The target is a putative pterin-4-alpha-carbinolamine dehydratase from bacteria, and the sequence here may be only one domain of it. Enzymes of this family help recycle pterin cofactors. The binder is an antibody Fv, a heavy and a light variable domain, numbered sequentially along each chain.

Target sequence: MKEAFFMCAALTQSQIEEALKGLDGWSVEHAKLLKVYKLKDFKAALAFINLIGALAERLDHHPEIHNSWNRVTLRLCTHDAGGQITEKDLTLARAIQSVSLP
Starting design, heavy then light: VH: QVQLVQSGAEVRKPGASVTVSCKTSGYTFTDDDIVWVRQAPGQGLEWMGVILVDLGMSYFAQKFKGRVTLTRDTSTSTVFMELSSLRSDDTAIYYCAREPEIRYRGKSHWIIDFWGQGTLVTVSS VL: DIVMTQSPLSLPVTPGEAASISCRSSQSLLLTKGIYLLDWYLQKPGQSPQLLIYLVSNRHTGVPHRFSGSGSGTEFTLKISRVEAEDVGVYYCMQSLLPPTFGQGTKVEIK

A model of the two together, with the target as the first chain:
Amino acid sequence: MKEAFFMCAALTQSQIEEALKGLDGWSVEHAKLLKVYKLKDFKAALAFINLIGALAERLDHHPEIHNSWNRVTLRLCTHDAGGQITEKDLTLARAIQSVSLP
Amino acid sequence: QVQLVQSGAEVRKPGASVTVSCKTSGYTFTDDDIVWVRQAPGQGLEWMGVILVDLGMSYFAQKFKGRVTLTRDTSTSTVFMELSSLRSDDTAIYYCAREPEIRYRGKSHWIIDFWGQGTLVTVSS
Amino acid sequence: DIVMTQSPLSLPVTPGEAASISCRSSQSLLLTKGIYLLDWYLQKPGQSPQLLIYLVSNRHTGVPHRFSGSGSGTEFTLKISRVEAEDVGVYYCMQSLLPPTFGQGTKVEIK
């Protein structure tokens, strides 16, 4: 049981709140970082999903991606930290924030 | 042999825009991404952004987001960097560089292996 | 953004002596088990930068074995076991946890 929490420490609520000040449109829902993107159309949404995929591969950390038409919902948490938010989630969110939208 | 050849030096006034081209050869253009890095006179290296050449999409350091546009032309194997709303502190040498994927311990990683010769952009009144 | 701090900023050396350059990051560069996203570049006078070492300790193709890298967490070191005249230039560390950032550079020059 003790070894299950070795990988990354879960962030405190105050650490998350401070980080969110620099992450416009990101929020916390059910212990996950959440952001919804609305793109111009479905083609742009798919292009955006592929870019998010490329960033996730570079950081070896992958989001939940939900897409319906032009809407893309991203949810971030760290599986190895019991599904909680860690510095890995913030790193991925900051990378996603740096994207030029299609 | 991998080669990145950049367009020549540019002079601009504050408020203008500039475009630097980066023509690649010696590899399959869409296989690898292109990074842009600049260096102000007498200063260190500053990472600006990257274009994912296959996708035609980019991401940037926060400082440059909104002023930098990266595009590519697959028919000429060329990437373009446009910097708008120029200021005097944008005076620098601008480099393009290739960023291939490599494998290390079963994981993918990206390194910057070949660099262009640099393009001096001077912004002065 | 992750701040990369190099030390020293200027390093005069006598040929044949060893040189050591340290690089510290404002947060851990750990990607996953035993993998830290830290690379080293050399910019020789009047040239574009060139890759020396990737992922802390892996020499890029054609880089002499006198160059070695080590470190973990937030502390990293580049060593040159016997400096040669061709090793002069500015050495940069870079992290790539996005957005990538460089250290300020360490200028190595012959005394």
């Amino acid at each position: 049981m003790k070894e299950a929490f070795f990988m990354c420490a879960a962030l405190t609520q105050s650490q998350i709140e401070e980080a969110l000040k620099g992450l416009d449109g990101w929020s916390v829902e059910h212990a996950k970082l959440l952001k919804v993107y609305k793109l111009k159309d479905f083609k742009a949404a798919l292009a955006f999903i592929n870019l998010i995929g490329a960033l996730a591969e570079r950081l070896d950390h992958h989001p939940e991606i939900h897409n319906s038409w032009n809407r893309v919902t991203l949810r971030l948490c760290t599986h190895d930290a019991g599904g909680q938010i860690t510095e890995k989630d913030l790193t991925l969110a900051r990378a996603i924030q740096s994207v030029s939208l299609p | 042999q991998v080669q990145l050849v950049q367009s020549g030096a540019e002079v601009r006034k504050p408020g203008a825009s500039v475009t630097v081209s980066c023509k690649t050869s010696g590899y399959t253009f869409t296989d690898d991404d292109i990074v842009w890095v600049r260096q102000a006179p007498g200063q260190g290296l500053e990472w600006m952004g990257v274009i994912l050449v296959d996708l035609g999409m980019s991401y940037f350091a926060q400082k440059f987001k909104g002023r930098v546009t990266l595009t590519r032309d697959t028919s000429t194997s060329t990437v373009f960097m446009e910097l708008s709303s120029l200021r005097s502190d944008d005076t620098a040498i601008y480099y393009c560089a290739r960023e291939p994927e490599i494998r290390y311990r079963g994981k993918s990683h990206w390194i910057i292996d070949f660099w262009g010769q640099g393009t001096l952009v001077t912004v002065s009144s | 953004d992750i701040v990369m701090t190099q030390s020293p900023l200027s390093l005069p050396v006598t040929p044949g002596e060893a040189a050591s350059i340290s690089c510290r990051s404002s947060q851990s560069l750990l990607l996953t088990k035993g993998i830290y996203l830290l690379d080293w570049y050399l910019q020789k006078p009047g040239q574009s930068p060139q890759l020396l070492i990737y992922l802390v300790s892996n020499r890029h193709t054609g880089v002499p074995h006198r160059f070695s890298g080590s470190g973990s967490g937030t502390e990293f070191t580049l060593k040159i076991s016997r400096v040669e005249a061709e090793d002069v230039g500015v050495y940069y560390c870079m992290q790539s946890l996005l957005p990538p950032t460089f250290g300020q550079g360490t200028k190595v020059e012959i005394k």

The site is mostly helical. One helix offers A47, N50, L51, A54, L55, E57, R58 and L59, with D60 just after it. A second stretch runs through T91, R94, A95, Q97 and S98 into the chain's last residues, V99, S100, L101 and P102. So the binder faces greasy patches (L51, L55, L59, A95, V99) with charges (E57, R58, D60, K88, R94) set among them.

In the starting model, heavy D33 and E99 both form salt bridges with the target's R58, heavy K107 pairs with D60, and heavy W110 lies against E57 and R58. Heavy L52, L55, M57 and Y59 cover the first helix and the tail, while light L31 and L98 cover L59 and its neighbors. The structures and the binding outcomes below are all computed, not measured, and only experiments could confirm them.

Trial 1 makes two substitutions, heavy S58G in CDR-H2 and light L31R in CDR-L1. The predicted binding is about the same, so the parent stays as it was. Heavy G58 keeps the backbone-to-backbone hydrogen bond that S58 makes with the target's S100. Light L31 rests on L59 and D60; R31 gives up L59, stays against D60, and its side chain hydrogen-bonds to the backbone of E57 and R58. Light T32 also gains a hydrogen bond to D60. Probably the new polar contacts roughly pay for the lost greasy one, though the two substitutions are not separated.

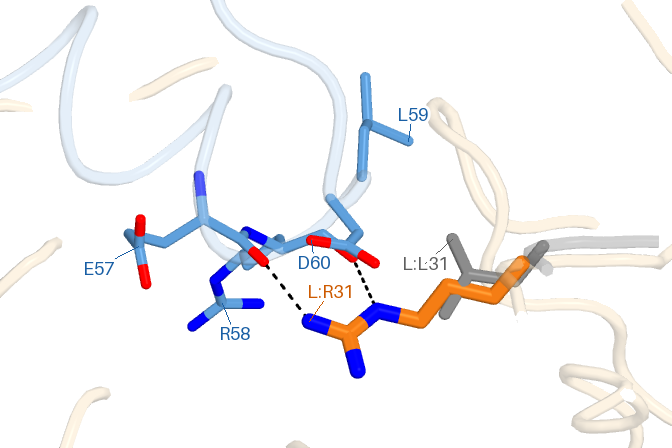
Light L31R, with the old side chain in gray, the new one in orange and the target's E57, R58, L59 and D60 in blue. Throughout, dashed lines are the polar contacts of just the one model drawn; a bond that most other predictions lack is treated as absent in the text.

Trial 2 takes the same CDR-L1 position to alanine, light L31A. This version is less likely to bind, by the model, and the parent is kept. The leucine's contacts with L59 and D60 disappear, and what A31 has instead is a hydrogen bond from its own backbone to K88. Light L97 moves onto L59 and light L98 onto L55, which apparently does not make up the difference. Alanine is probably too small to cover the greasy surface that leucine covers.

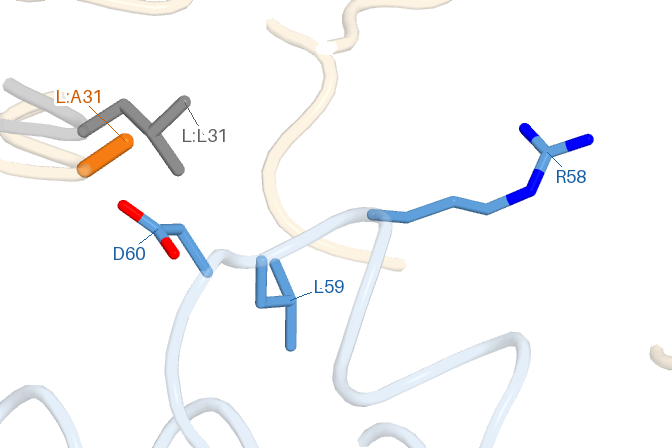
Light L31A beside the target's R58, L59 and D60.

Trial 3 pairs light L31S with light L98R, the second one in CDR-L3. Predicted binding is far worse, and the parent does not change. In the parent, L31 covers L59 and D60 while L98 covers L59 and A95. For the variant the model cannot settle on a reliable pose, so there are no new contacts to read. Both substitutions put a polar or charged group where a greasy one sat, a likely reason for the loss, but this trial cannot say which matters more.

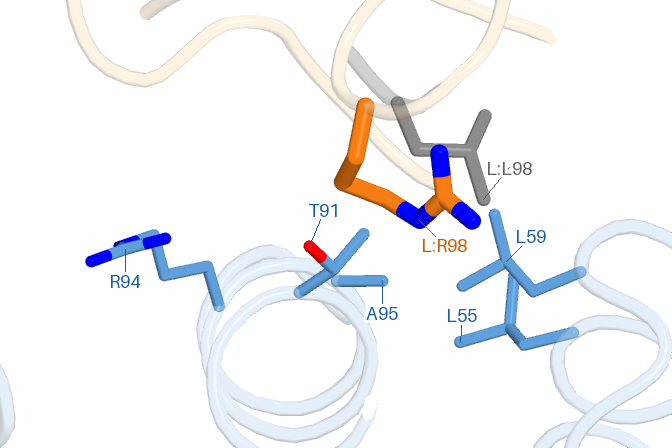
Light L98R laid onto the earlier design's pose, near the target's L55, L59, T91, R94 and A95.

Trial 4 is a single substitution in CDR-H2, heavy M57I. The model predicts a gain in binding, and the variant becomes the new parent. M57 touches A47, L51 and P102; I57 touches N50 and L51 instead, and the whole pose shifts. Heavy Y59 now reaches L51 as well, heavy F60 moves its backbone hydrogen bond from S98 to S100, and heavy K65 settles against S100. On the other side of the ledger, S58 loses its backbone bond with S100 and K65 its bond to the backbone of Q97. The side chain stays greasy, which suits L51, but the contacts alone do not clearly explain the gain.

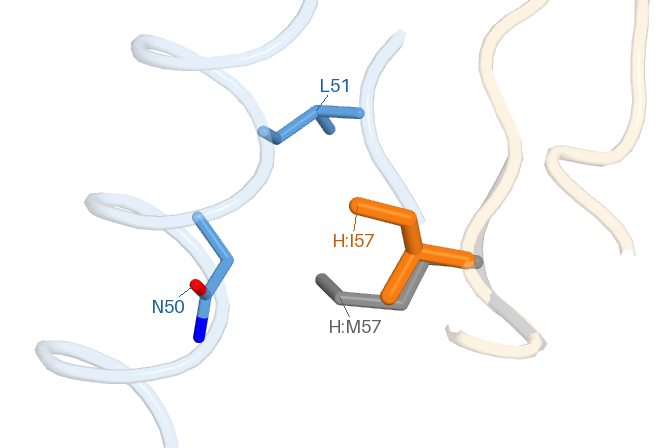
Heavy M57I near the target's N50 and L51, with the old binder laid onto the new pose.

Trial 5 changes the CDR-H2 tyrosine to histidine, heavy Y59H. It is predicted to bind far worse, so M57I remains the parent. Oddly, H59 still touches L51, L55 and V99, just as Y59 does. The one recorded loss is next door, where heavy F60 no longer makes its backbone hydrogen bond with S100. That may contribute, but it hardly accounts for so large a drop.

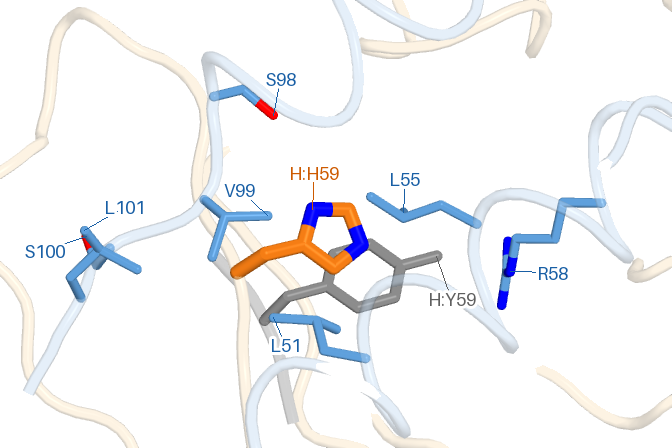
Heavy Y59H among the target's L51, L55, R58, S98, V99, S100 and L101.

Trial 6 combines heavy D32H in CDR-H1 with light P99A in CDR-L3. The pair is predicted to improve binding, and both substitutions are carried forward in the new parent. Heavy position 32 has no steady contact with the target before or after. Light P99 sits against S98 and V99; A99 stays on S98, lets go of V99, and adds a hydrogen bond from its own backbone to S98. Proline's ring restricts backbone hydrogen bonding and alanine has no such limit, so this is a plausible source of the gain. Still, the two substitutions are never tested apart.

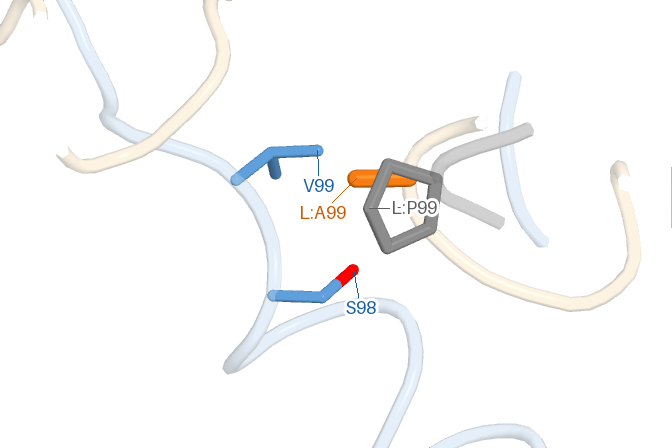
Light P99A at the target's S98 and V99.

Trial 7 returns to CDR-L3 with light L98S alone. The predicted loss is large, and the parent stands. In the current parent L98 lies against R94 and A95, and with serine there the model again finds no dependable pose. Serine is smaller and polar, so it probably cannot replace the leucine's greasy contact. Unlike the double substitution in trial 3, this one puts the cost on position 98 itself.

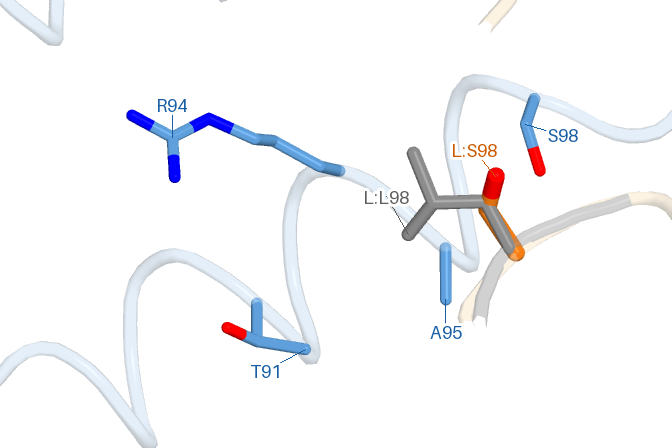
Light L98S laid onto the earlier design's pose, near the target's T91, R94, A95 and S98.

Trial 8 puts an aromatic ring into CDR-L1, light T32F. By the model it is less likely to bind, and the parent is unchanged. T32 rests against the target's F6. F32 loses that and makes only a marginal contact with D60. A large greasy ring gains little beside a charged residue, which probably explains the result.

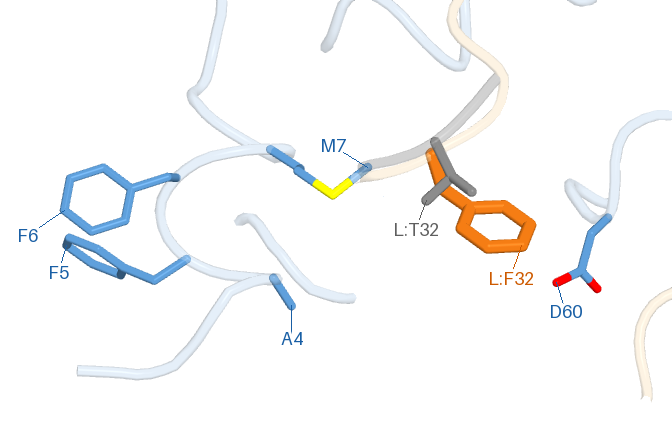
Light T32F near the target's A4, F5, F6, M7 and D60.

Trial 9 revisits CDR-L3 with light A99T. Predicted binding falls a long way, and A99 stays in the parent. The alanine makes a backbone hydrogen bond to S98 and sits snugly against it. T99 swaps these for side-chain hydrogen bonds, to S98 and to its backbone. On paper that is a fair exchange, so the contacts do not explain the size of the loss; the extra bulk may fit poorly here.

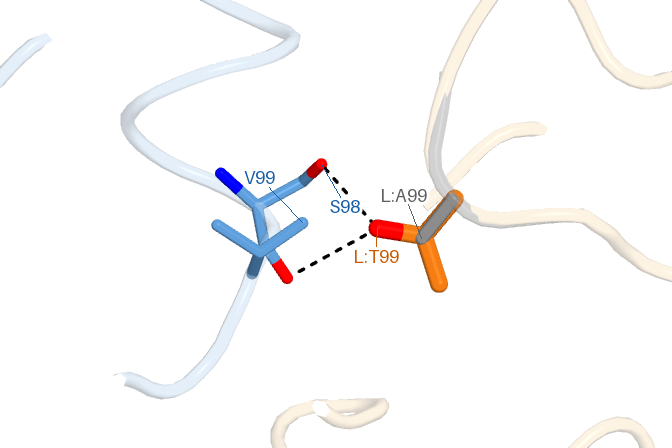
Light A99T at the target's S98 and V99.

Trial 10 tries threonine in CDR-H2, heavy Y59T. Binding is predicted to be about equal to the parent's, which is therefore kept. Y59 covers L51, L55 and V99. T59 gives up L55 but hydrogen-bonds through its side chain to S100 and to the backbone of S100. Around it, heavy I57 reaches A47 and F60's backbone bonds to S100, while heavy Q62 lets go of V99 and S100. The new hydrogen bonds probably offset the smaller greasy contact.

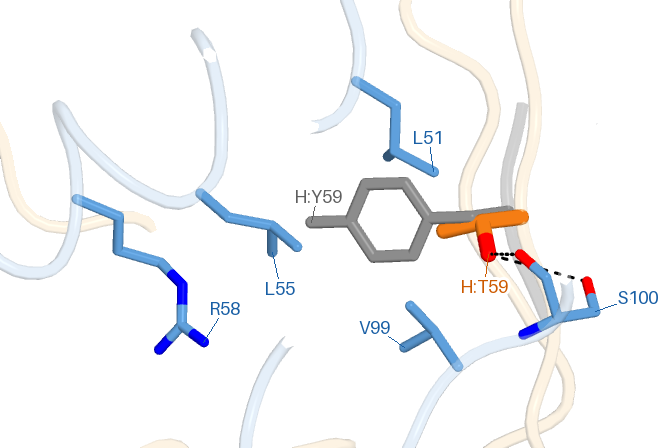
Heavy Y59T among the target's L51, L55, R58, V99 and S100.

Trial 11 joins heavy W110E in CDR-H3 to light L31W in CDR-L1. The combination is predicted to bind worse than the parent, which holds its place. W110 lies against R58, and E110 has no steady contact at all, despite carrying the charge opposite to R58's. Light W31 does keep L31's contact with L59 and adds a side-chain hydrogen bond to that residue's backbone. The lost tryptophan contact is the likelier culprit, but no trial isolates either substitution.

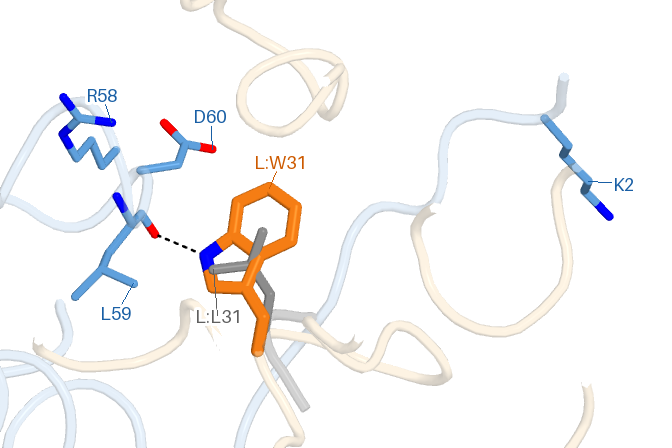
Light L31W near the target's K2, R58, L59 and D60.

Trial 12 shortens an acid in CDR-H3, heavy E99D. The predicted loss is large, and E99 remains in the parent. E99 forms a salt bridge with R58, whereas D99 has no steady contact with the target. The charge is the same and the side chain is one carbon shorter, so reach is the probable problem.

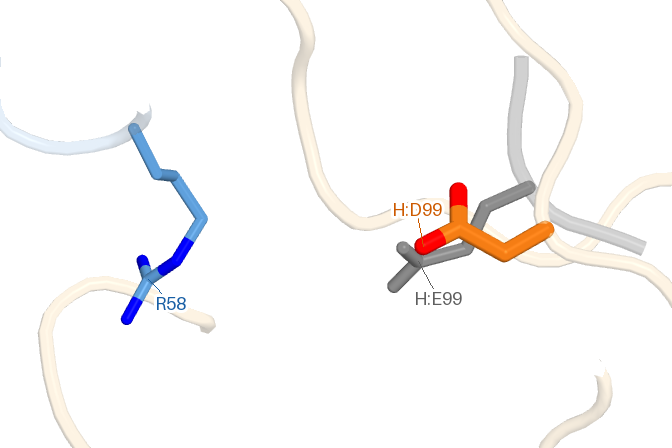
Heavy E99D opposite the target's R58.

Trial 13 swaps one basic residue for another in CDR-H3, heavy R103K. The variant is more likely to bind, by the model, and becomes the new parent. Neither R103 nor K103 has a steady contact with the target. The recorded shift is at heavy Y59, which trades L51 for L101. The positive charge is preserved, and nothing in the contacts properly explains the gain.

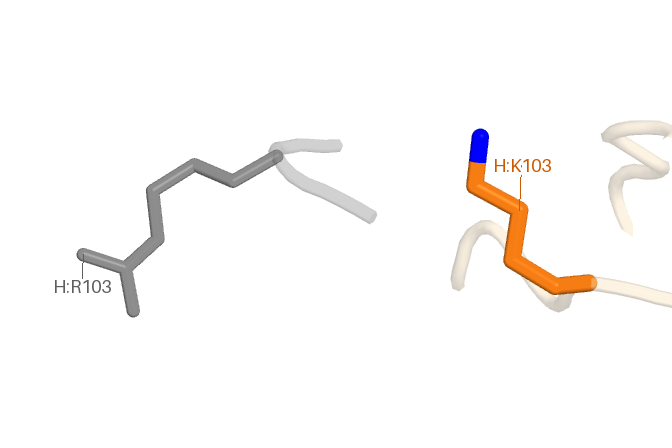
Heavy R103K, with the old binder laid onto the new pose and no target residue close enough to be drawn.

Trial 14 replaces the CDR-H3 acid with an aromatic, heavy E99Y. Predicted binding is worse, though the drop is not as large as with aspartate, and the parent stays. Y99 lies against R58 where E99 makes a salt bridge with it, and heavy L52 picks up A54. A ring can rest on an arginine but cannot neutralize its charge, which probably explains the loss.

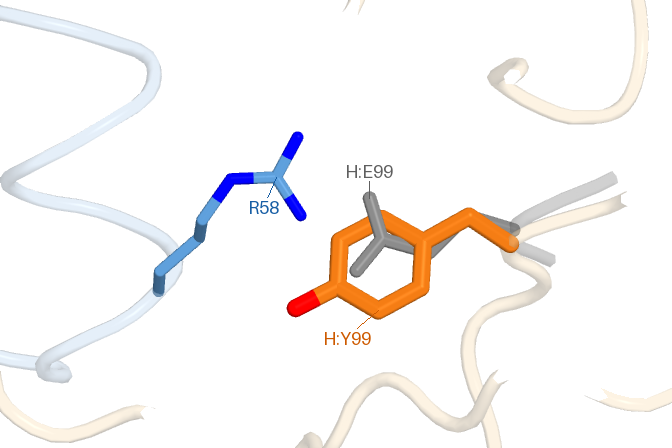
Heavy E99Y opposite the target's R58.

Trial 15 places a positive charge in CDR-L1, light T32K. The model expects weaker binding, and the parent is retained. T32 has only a glancing contact with K88, while K32 forms a salt bridge with D60. Heavy L52 also gains A54 and heavy Y59 gains L51, but heavy W110 lets go of E57. Heavy K107 already pairs with D60 in the parent, so a second lysine there may add little.

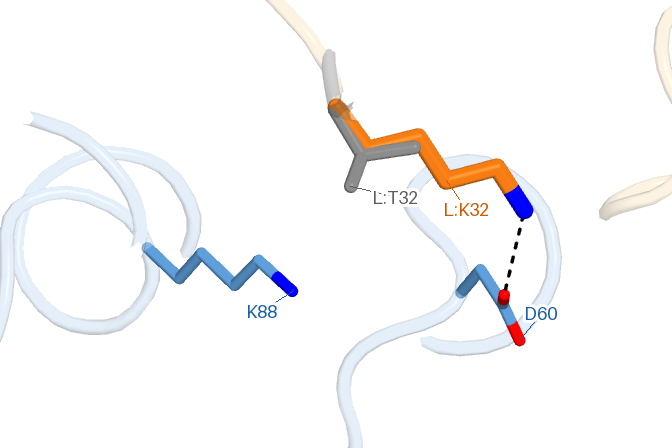
Light T32K near the target's D60 and K88.

Trial 16 puts an acid in CDR-H2, heavy S58D. This is predicted to impair binding badly, and the parent is unchanged. S58 only grazes L51 and P102, and D58 has no steady contact. Nearby, heavy I57 loses L51, Y59 trades L101 for L51, and W110 trades E57 for L55. A negative charge beside greasy residues is probably unwelcome.

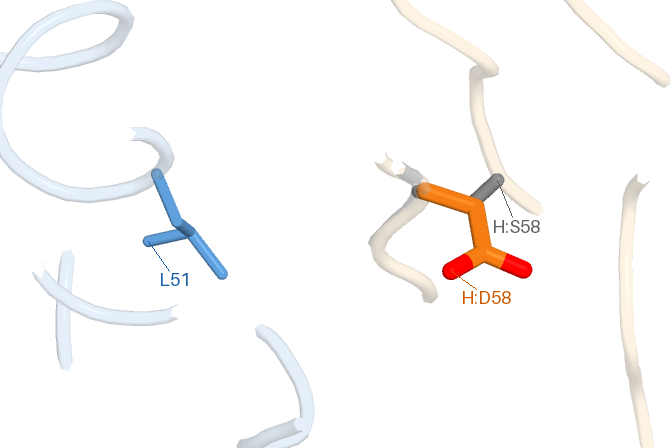
Heavy S58D near the target's L51.

Trial 17 keeps that acid and adds a change in CDR-H1, giving heavy D33R with heavy S58D. Predicted binding is again far below the parent's, which stays. D33 holds a salt bridge with R58; R33 loses it and makes only slight contact with A54, while D58 just grazes P102. Putting arginine near R58 sets like charges close together, which should hurt. But S58D alone already carries a large predicted loss, so the share due to position 33 stays unknown.

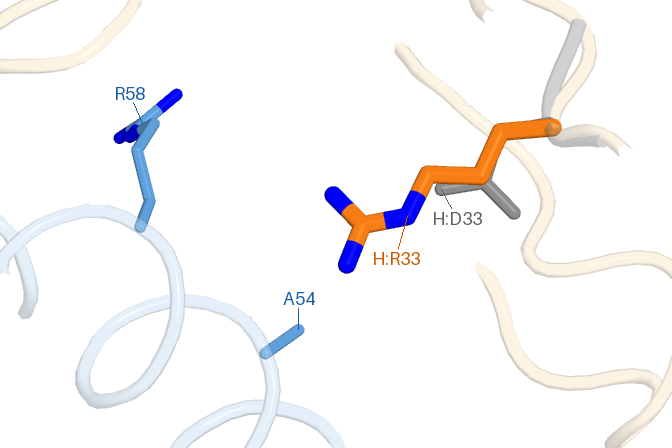
Heavy D33R near the target's A54 and R58.

Trial 18 removes only a hydroxyl from CDR-H2, heavy Y59F. It is predicted to bind worse, and the parent keeps its tyrosine. Y59 touches L55, V99 and L101; F59 keeps the first two and exchanges L101 for L51. The greasy contact is therefore much the same, and the missing hydroxyl is the natural suspect, although no hydrogen bond from Y59 to the target is recorded.

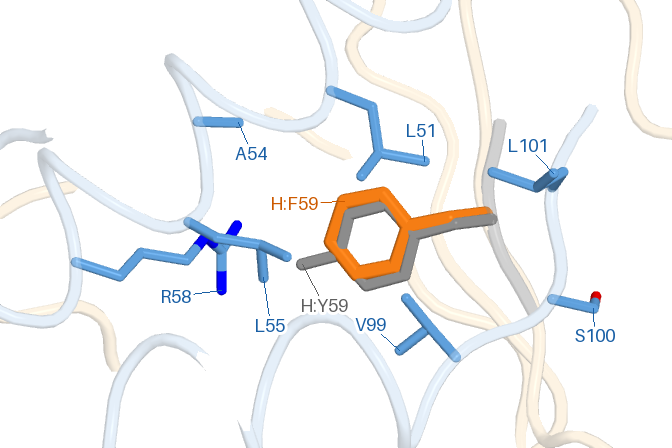
Heavy Y59F among the target's L51, A54, L55, R58, V99, S100 and L101.

The best design overall is the parent set in trial 13. It carries heavy D32H, M57I and R103K with light P99A, and it is predicted to bind far better than the starting design.

Final design, heavy then light: VH: QVQLVQSGAEVRKPGASVTVSCKTSGYTFTDHDIVWVRQAPGQGLEWMGVILVDLGISYFAQKFKGRVTLTRDTSTSTVFMELSSLRSDDTAIYYCAREPEIKYRGKSHWIIDFWGQGTLVTVSS VL: DIVMTQSPLSLPVTPGEAASISCRSSQSLLLTKGIYLLDWYLQKPGQSPQLLIYLVSNRHTGVPHRFSGSGSGTEFTLKISRVEAEDVGVYYCMQSLLAPTFGQGTKVEIK

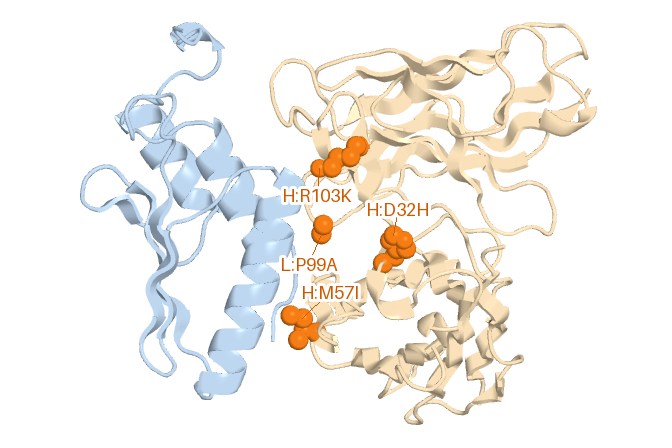
The whole final complex, with the target in pale blue, the binder in pale orange and the side chains that differ from the start as orange spheres.

What does this target want from a binder? First, the predictions favor an acid that reaches R58. Heavy E99 does this, and neither a shorter acid nor an aromatic replaces it. Heavy D33 bonds to R58 too and looks worth keeping, though it was only changed alongside a harmful substitution. Heavy K107 answers D60 but was never varied, and heavy W110 probably earns its place against E57 and R58.

Second, the greasy surface wants greasy side chains. Light L98 is the clearest case: serine alone costs a great deal. Light L31 is better than alanine, while arginine there is tolerated, at least together with heavy S58G. Heavy I57 is favored over methionine against N50 and L51.

Third, the tail wants a careful fit. At heavy 59, tyrosine and threonine come out level while phenylalanine and histidine fall behind, which hints that a hydroxyl helps near S100. At light 99, small alanine is favored over threonine, and it arrived in a pair that beat proline. Keep an acid out of heavy 58, and avoid phenylalanine or lysine at light 32. Finally, heavy R103K helps in the model without touching the target, and heavy D32H came in with a gain it may not have caused, so treat both as open questions.